# Antibody Fv variants against a Ligilactobacillus helix-turn-helix protein

The target is a helix-turn-helix type 11 domain-containing protein from Ligilactobacillus.

Target sequence: MTINGIPTTDKHIIAIYNLLLNATLEKPIRTSFLKAATGLNERTIRDRINRLVFDYGIPAGTTRTQNAGYFIAKTEEELKAIYLPILAQGKEELRRVSKLKENFTNWNKEEQ

Starting Fv, with heavy (HC) and light (LC) chains each numbered sequentially: VH: QVQLVQSGAEVKKPGASVKVSCKAFGYTPDLEFIHWVRQAPGQGLEWVGWIYLEAPVIRYAQKFQGRVTMTRDTSISTAYMELSRLRSDDTAVYYCARQILRGDLFALDYWGQGTMVTVSS VL: DIQMTQSPSSVSASVGDRVTIACQASQSIKSDLNWYQQRPGKAPQLLIYKASSLYSGVPSRFSGSGSGTDFTLTINSLQPEDFATYYCQQDLKIPLTFGGGTKLEIK

All structures and outcomes described here are computed predictions, untested by experiment.

## 1. HC Y52Q + R59W + D104G

Benchmarked against the starting design, HC Y52Q + R59W + D104G ranks lower for predicted binding. Neither antibody can be placed reliably on the target, so contacts cannot explain the difference. The start remains the working design.

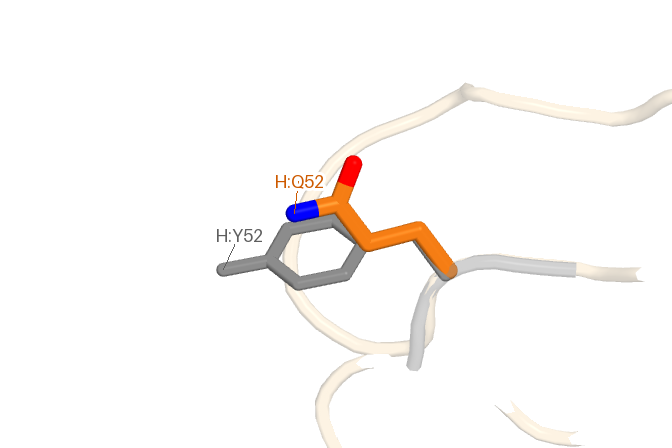
HC Y52Q, with the old binder overlaid on the new pose (old side chain gray, new orange; target residues, blue elsewhere, are too distant to draw). Each close-up shows one of several predicted models, with close polar atoms joined by dashes; some don't hold up in repeat predictions, and the text doesn't count them.

## 2. HC D30L + R59V + D109Q

When HC D30L + R59V + D109Q is set against the working design, its predicted binding is far superior. A defined pose emerges: HC Val59 rests against target Ala88, HC Leu30 grazes target Lys101, and HC Gln109 has no persistent partner. Shedding charges may suit a partly hydrophobic site, although no mutation can be credited alone. All three are carried forward.

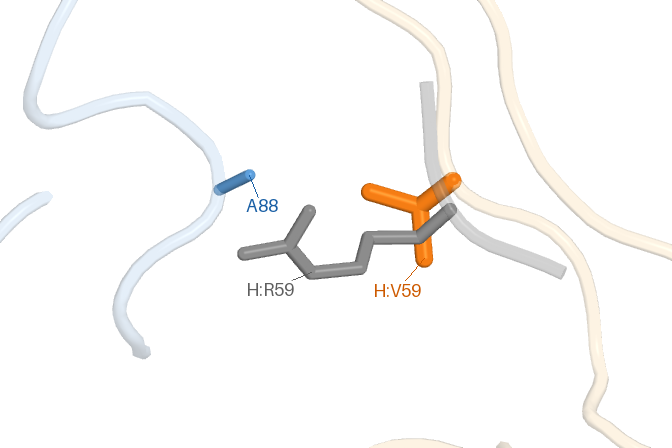
HC R59V beside target Ala88.

## 3. HC F33L

In silico, the affinity of HC F33L declines sharply relative to the working design. HC Phe33 lies against target Leu87 and Leu94, whereas the leucine candidate has no reliable pose. With its present neighbours, the ring may be needed to fill this space.

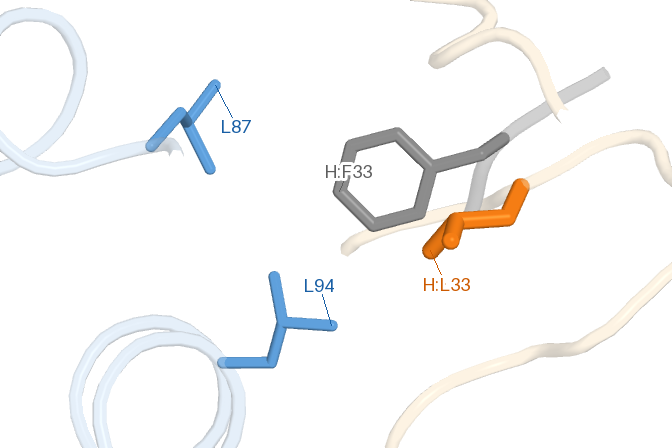
HC F33L beside target Leu87 and Leu94.

## 4. HC L101N

Once HC L101N is introduced, the antibody is predicted to bind much more weakly. HC Leu101 meets target Leu94, and with asparagine the placement becomes uncertain. A polar amide, though similar in size, is probably a poor partner for that hydrophobic side chain.

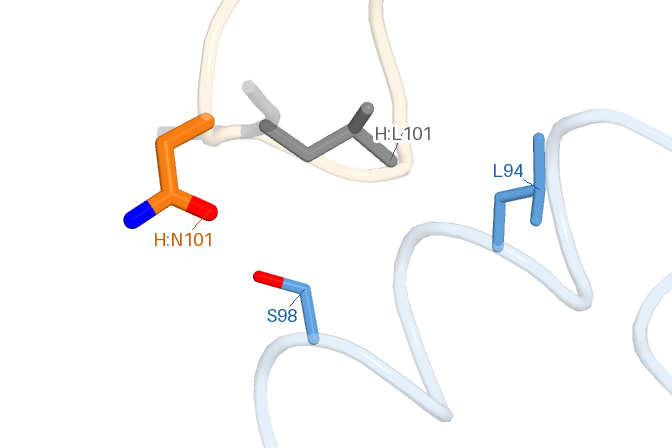
HC L101N overlaid on the earlier pose, with target Leu94 and Ser98.

## 5. HC V57M

The HC V57M candidate is modelled to engage the target less strongly than the working design does. Both side chains contact target Leu87, and HC Glu54 gains a backbone hydrogen bond with target Lys80. These contacts do not explain the decline.

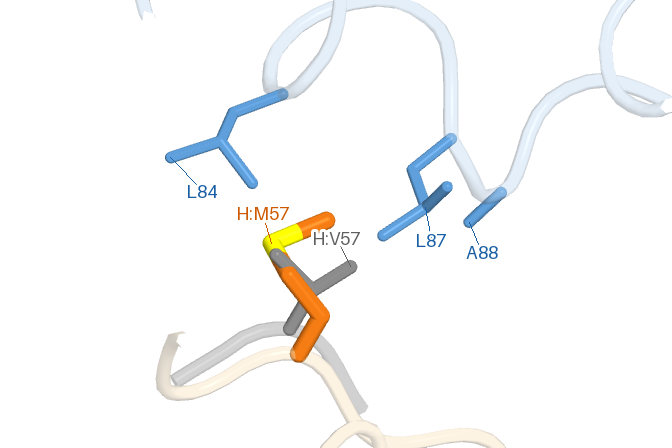
HC V57M beside target Leu84, Leu87 and Ala88.

## 6. LC D91S

Against the target, LC D91S is predicted to perform far worse than the working design. LC Asp91 holds target Lys91 through a salt bridge and a backbone hydrogen bond; serine offers only hydrogen bonding. LC Asp32 now presses against that lysine, but the positive LC Lys50 also sits close to it. Poorer charge pairing is the likely cost.

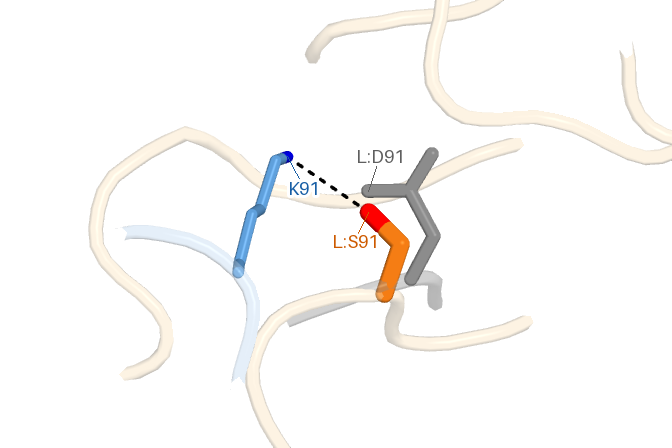
LC D91S beside target Lys91.

## 7. HC P29Y + Y52I + LC D91W

Compared with the working design, HC P29Y + Y52I + LC D91W ranks far lower for predicted binding. HC Tyr52 hydrogen-bonds to target Tyr83 and nestles against target Tyr83, Leu84 and Leu87; isoleucine retains only the last contact. LC Trp91 lies against target Lys91, keeping the backbone hydrogen bond but forfeiting the salt bridge. HC Tyr29 reaches target Glu102 and Thr105, whereas proline merely brushes target Lys101.

Elsewhere, HC Leu30 gains target Glu102 and HC Phe106 gains target Leu94, while HC Phe33, Trp50 and Ala55 lose target Leu87, Ala88 and Leu84, respectively. The losses apparently dominate, but cannot be apportioned among the mutations.

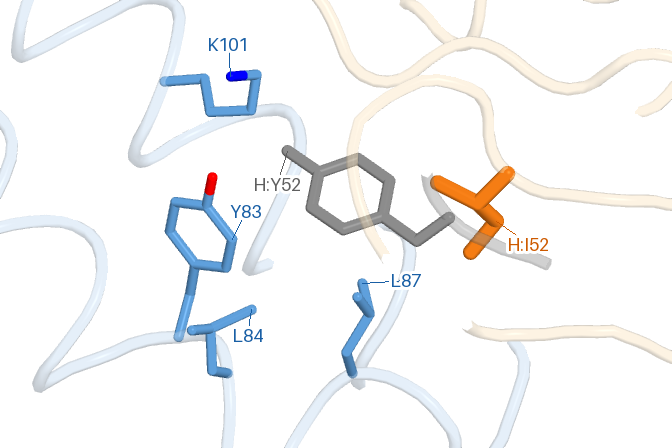
HC Y52I beside target Tyr83, Leu84, Leu87 and Lys101.

## 8. HC Y52L

Set against the working design, HC Y52L shows markedly inferior computed binding. No dependable pose remains. Leucine preserves hydrophobicity, so the flat ring of HC Tyr52, its hydrogen bond to target Tyr83, or both appear to matter.

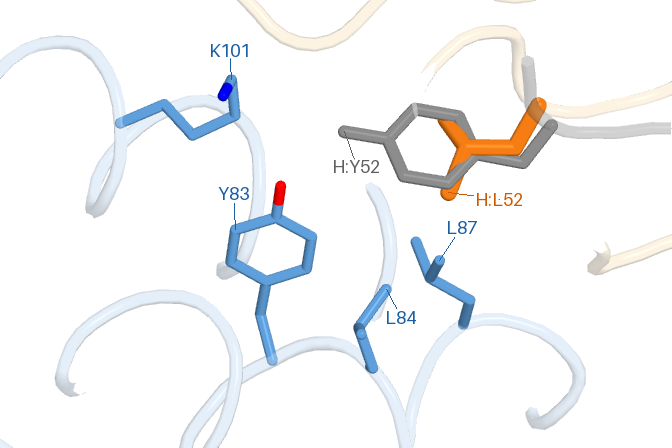
HC Y52L beside target Tyr83, Leu84, Leu87 and Lys101.

## 9. HC L30F + F106R + LC D32Y

The computed affinity of HC L30F + F106R + LC D32Y falls far below that of the working design. Beforehand, HC Leu30 skims target Lys101, HC Phe106 lies along target Lys91 and Arg95, and LC Asp32 forms a salt bridge with target Lys91. The new pose is unresolved. Adding a positive charge and removing a negative one beside these basic residues is plausibly unfavorable, though the effects are not separated here.

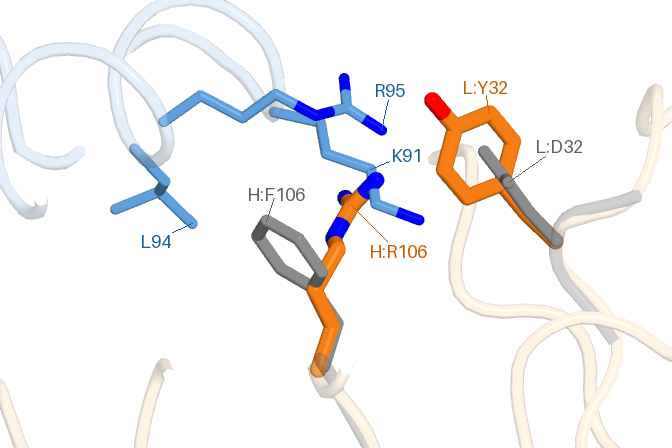
HC F106R + LC D32Y overlaid on the earlier pose, with target Lys91, Leu94 and Arg95.

## 10. HC Y52D

With HC Y52D introduced, the antibody is expected to be a much weaker binder. Its placement becomes unreliable. Short, charged aspartate presumably cannot replace a ring covering target Tyr83, Leu84 and Leu87, despite being able to accept hydrogen bonds.

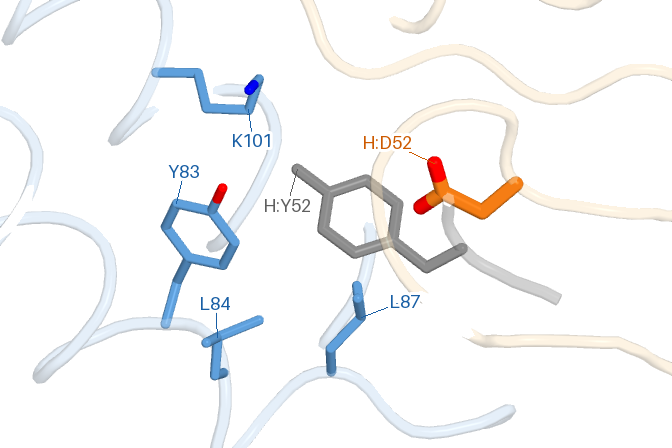
HC Y52D beside target Tyr83, Leu84, Leu87 and Lys101.

## 11. HC W50L

In the model, HC W50L engages the target far less strongly than the working design does. HC Trp50 covers target Ala88, while leucine makes no lasting contact, and HC Phe33 loses target Leu87. HC Leu30 gains target Glu102, and HC Leu31 gains packing with target Leu94 and a backbone hydrogen bond with target Ser98. These additions seemingly cannot compensate for the large indole ring.

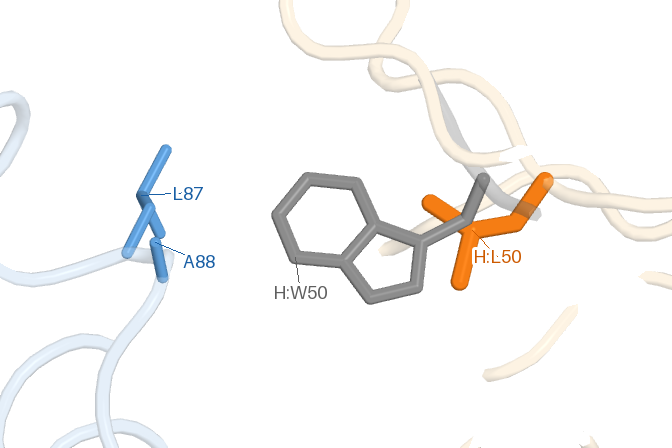
HC W50L beside target Leu87 and Ala88.

## 12. HC L101I + R102S + A107G

Against the target, HC L101I + R102S + A107G is predicted to perform better than the working design. HC Ile101 preserves the contact with target Leu94 and adds packing and a backbone hydrogen bond with target Ser98. HC Ser102 lightly touches that serine, whereas arginine has no stable partner. HC position 107 lacks a persistent contact either way, and LC Asp32 gains packing against target Lys91.

The loop may sit more snugly on the helix, but no single mutation is isolated. All three enter the working design.

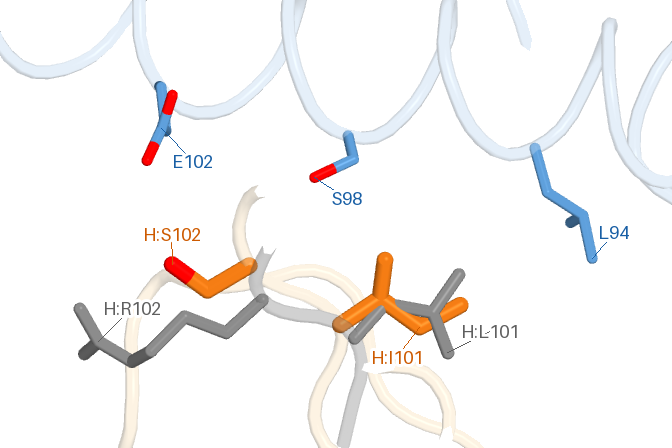
HC L101I + R102S beside target Leu94, Ser98 and Glu102.

## 13. HC F33L

Benchmarked against the updated working design, HC F33L ranks higher for predicted binding. Leucine keeps the contact with target Leu94 but gives up target Leu87. HC Pro29, Leu30 and Leu31 gain packing against target Thr105, Glu102 and Leu94, respectively, while LC Asp32 loses its packing with target Lys91 but keeps the salt bridge.

The same mutation is strongly unfavorable in candidate 3, so its effect depends on the CDR-H3 changes of candidate 12. Perhaps these let a smaller side chain bring CDR-H1 closer to the helix. The mutation is carried forward.

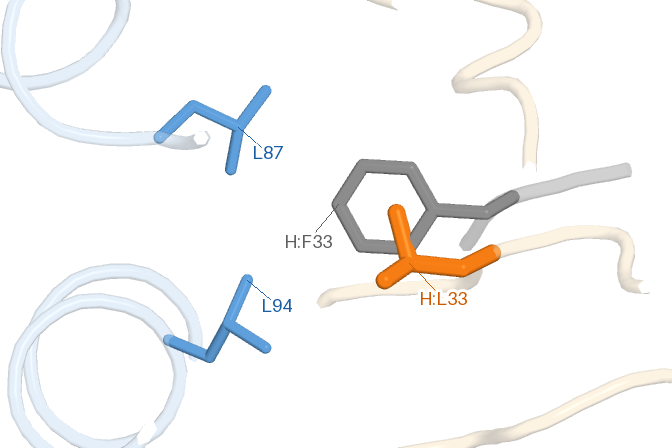
HC F33L beside target Leu87 and Leu94.

## 14. HC P29W + L31Y + I101W

When HC P29W + L31Y + I101W is set against the working design, its modelled binding is far inferior. Beforehand, HC Pro29 meets target Thr105, HC Leu31 fits among target Leu87, Leu94, Val97, Ser98 and Lys101, and HC Ile101 contacts target Leu94 and Ser98. HC Leu31 and Ile101 also form backbone hydrogen bonds with that serine. The candidate has no trustworthy pose, possibly because the bulky rings together overcrowd a close fit.

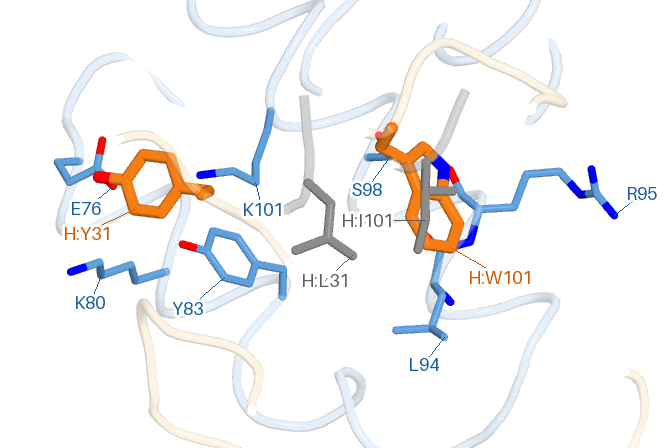
HC L31Y + I101W overlaid on the earlier pose, with target residues including Tyr83, Leu94, Ser98 and Lys101.

## 15. LC D32Y

In silico, the affinity of LC D32Y drops steeply relative to the working design. Tyrosine cannot reproduce the salt bridge from LC Asp32 to target Lys91, and the pose becomes uncertain. Together with candidate 6, this suggests that the lysine needs both acidic partners.

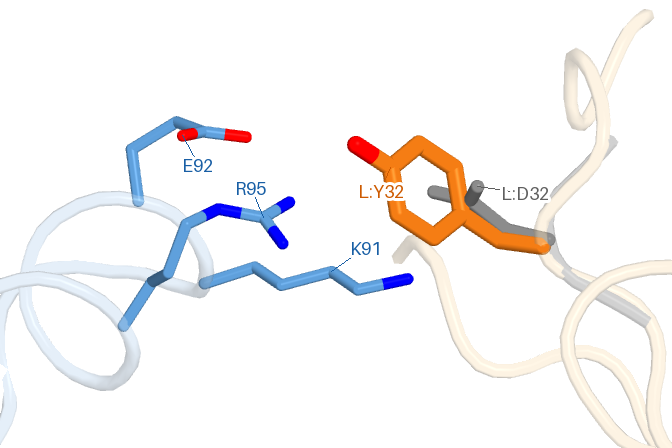
LC D32Y overlaid on the earlier pose, with target Lys91, Glu92 and Arg95.

## 16. HC L30S + A55L + F106E

Once HC L30S + A55L + F106E is introduced, predicted binding becomes far weaker. In the working design, HC Leu30 contacts target Glu102, HC Ala55 meets target Leu84, and HC Phe106 lies along target Lys91 and Arg95. The candidate cannot be positioned reliably. Glutamate's complementary charge may not replace the ring's packing, but either accompanying mutation could also be responsible.

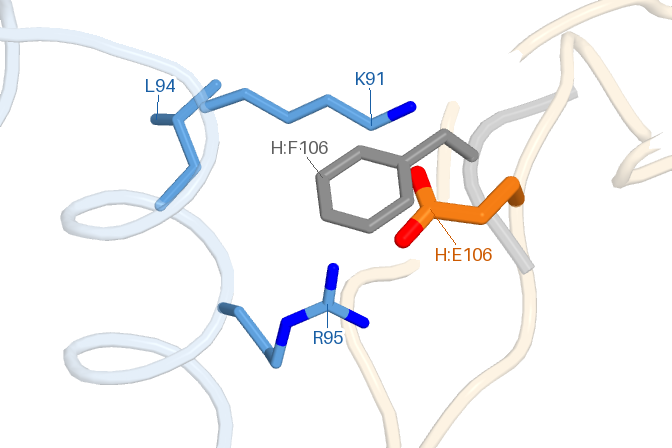
HC F106E overlaid on the earlier pose, with target Lys91, Leu94 and Arg95.

## What the predictions favor

Candidate 13 is the best design overall, ranking far above the start for predicted binding. It carries HC D30L + F33L + R59V + L101I + R102S + A107G + D109Q.

Final sequence: VH: QVQLVQSGAEVKKPGASVKVSCKAFGYTPLLELIHWVRQAPGQGLEWVGWIYLEAPVIVYAQKFQGRVTMTRDTSISTAYMELSRLRSDDTAVYYCARQIISGDLFGLQYWGQGTMVTVSS VL: DIQMTQSPSSVSASVGDRVTIACQASQSIKSDLNWYQQRPGKAPQLLIYKASSLYSGVPSRFSGSGSGTDFTLTINSLQPEDFATYYCQQDLKIPLTFGGGTKLEIK

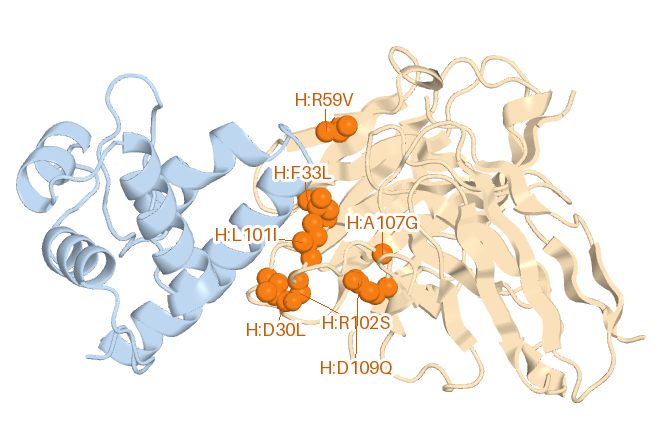
The final complex, with the target pale blue, the binder pale orange and side chains that differ from the start as orange spheres.

On this helical site, the predictions favor aromatic residues at HC Trp50 and Tyr52, which together cover target Tyr83, Leu84, Leu87 and Ala88, with valine preferred to methionine at HC position 57. Around target Leu94 and Ser98, they favor the aliphatic HC Leu31 and Ile101, supported by backbone hydrogen bonds. Leucine is preferred at HC position 33 only alongside the altered CDR-H3.

The target's basic residues are best matched by acids: LC Asp32 and Asp91 for target Lys91 and, judging from contacts alone, HC Asp104 for target Arg95 and HC Glu54 for target Lys101. HC Phe106 adds packing along target Lys91 and Arg95.

The predictions argue against removing either LC aspartate, losing the rings at HC positions 50 and 52, or placing a polar amide at HC position 101. Less certainly, because the evidence comes from combined mutations, they disfavor either charge at HC position 106 and bulky aromatics at HC positions 31 and 101.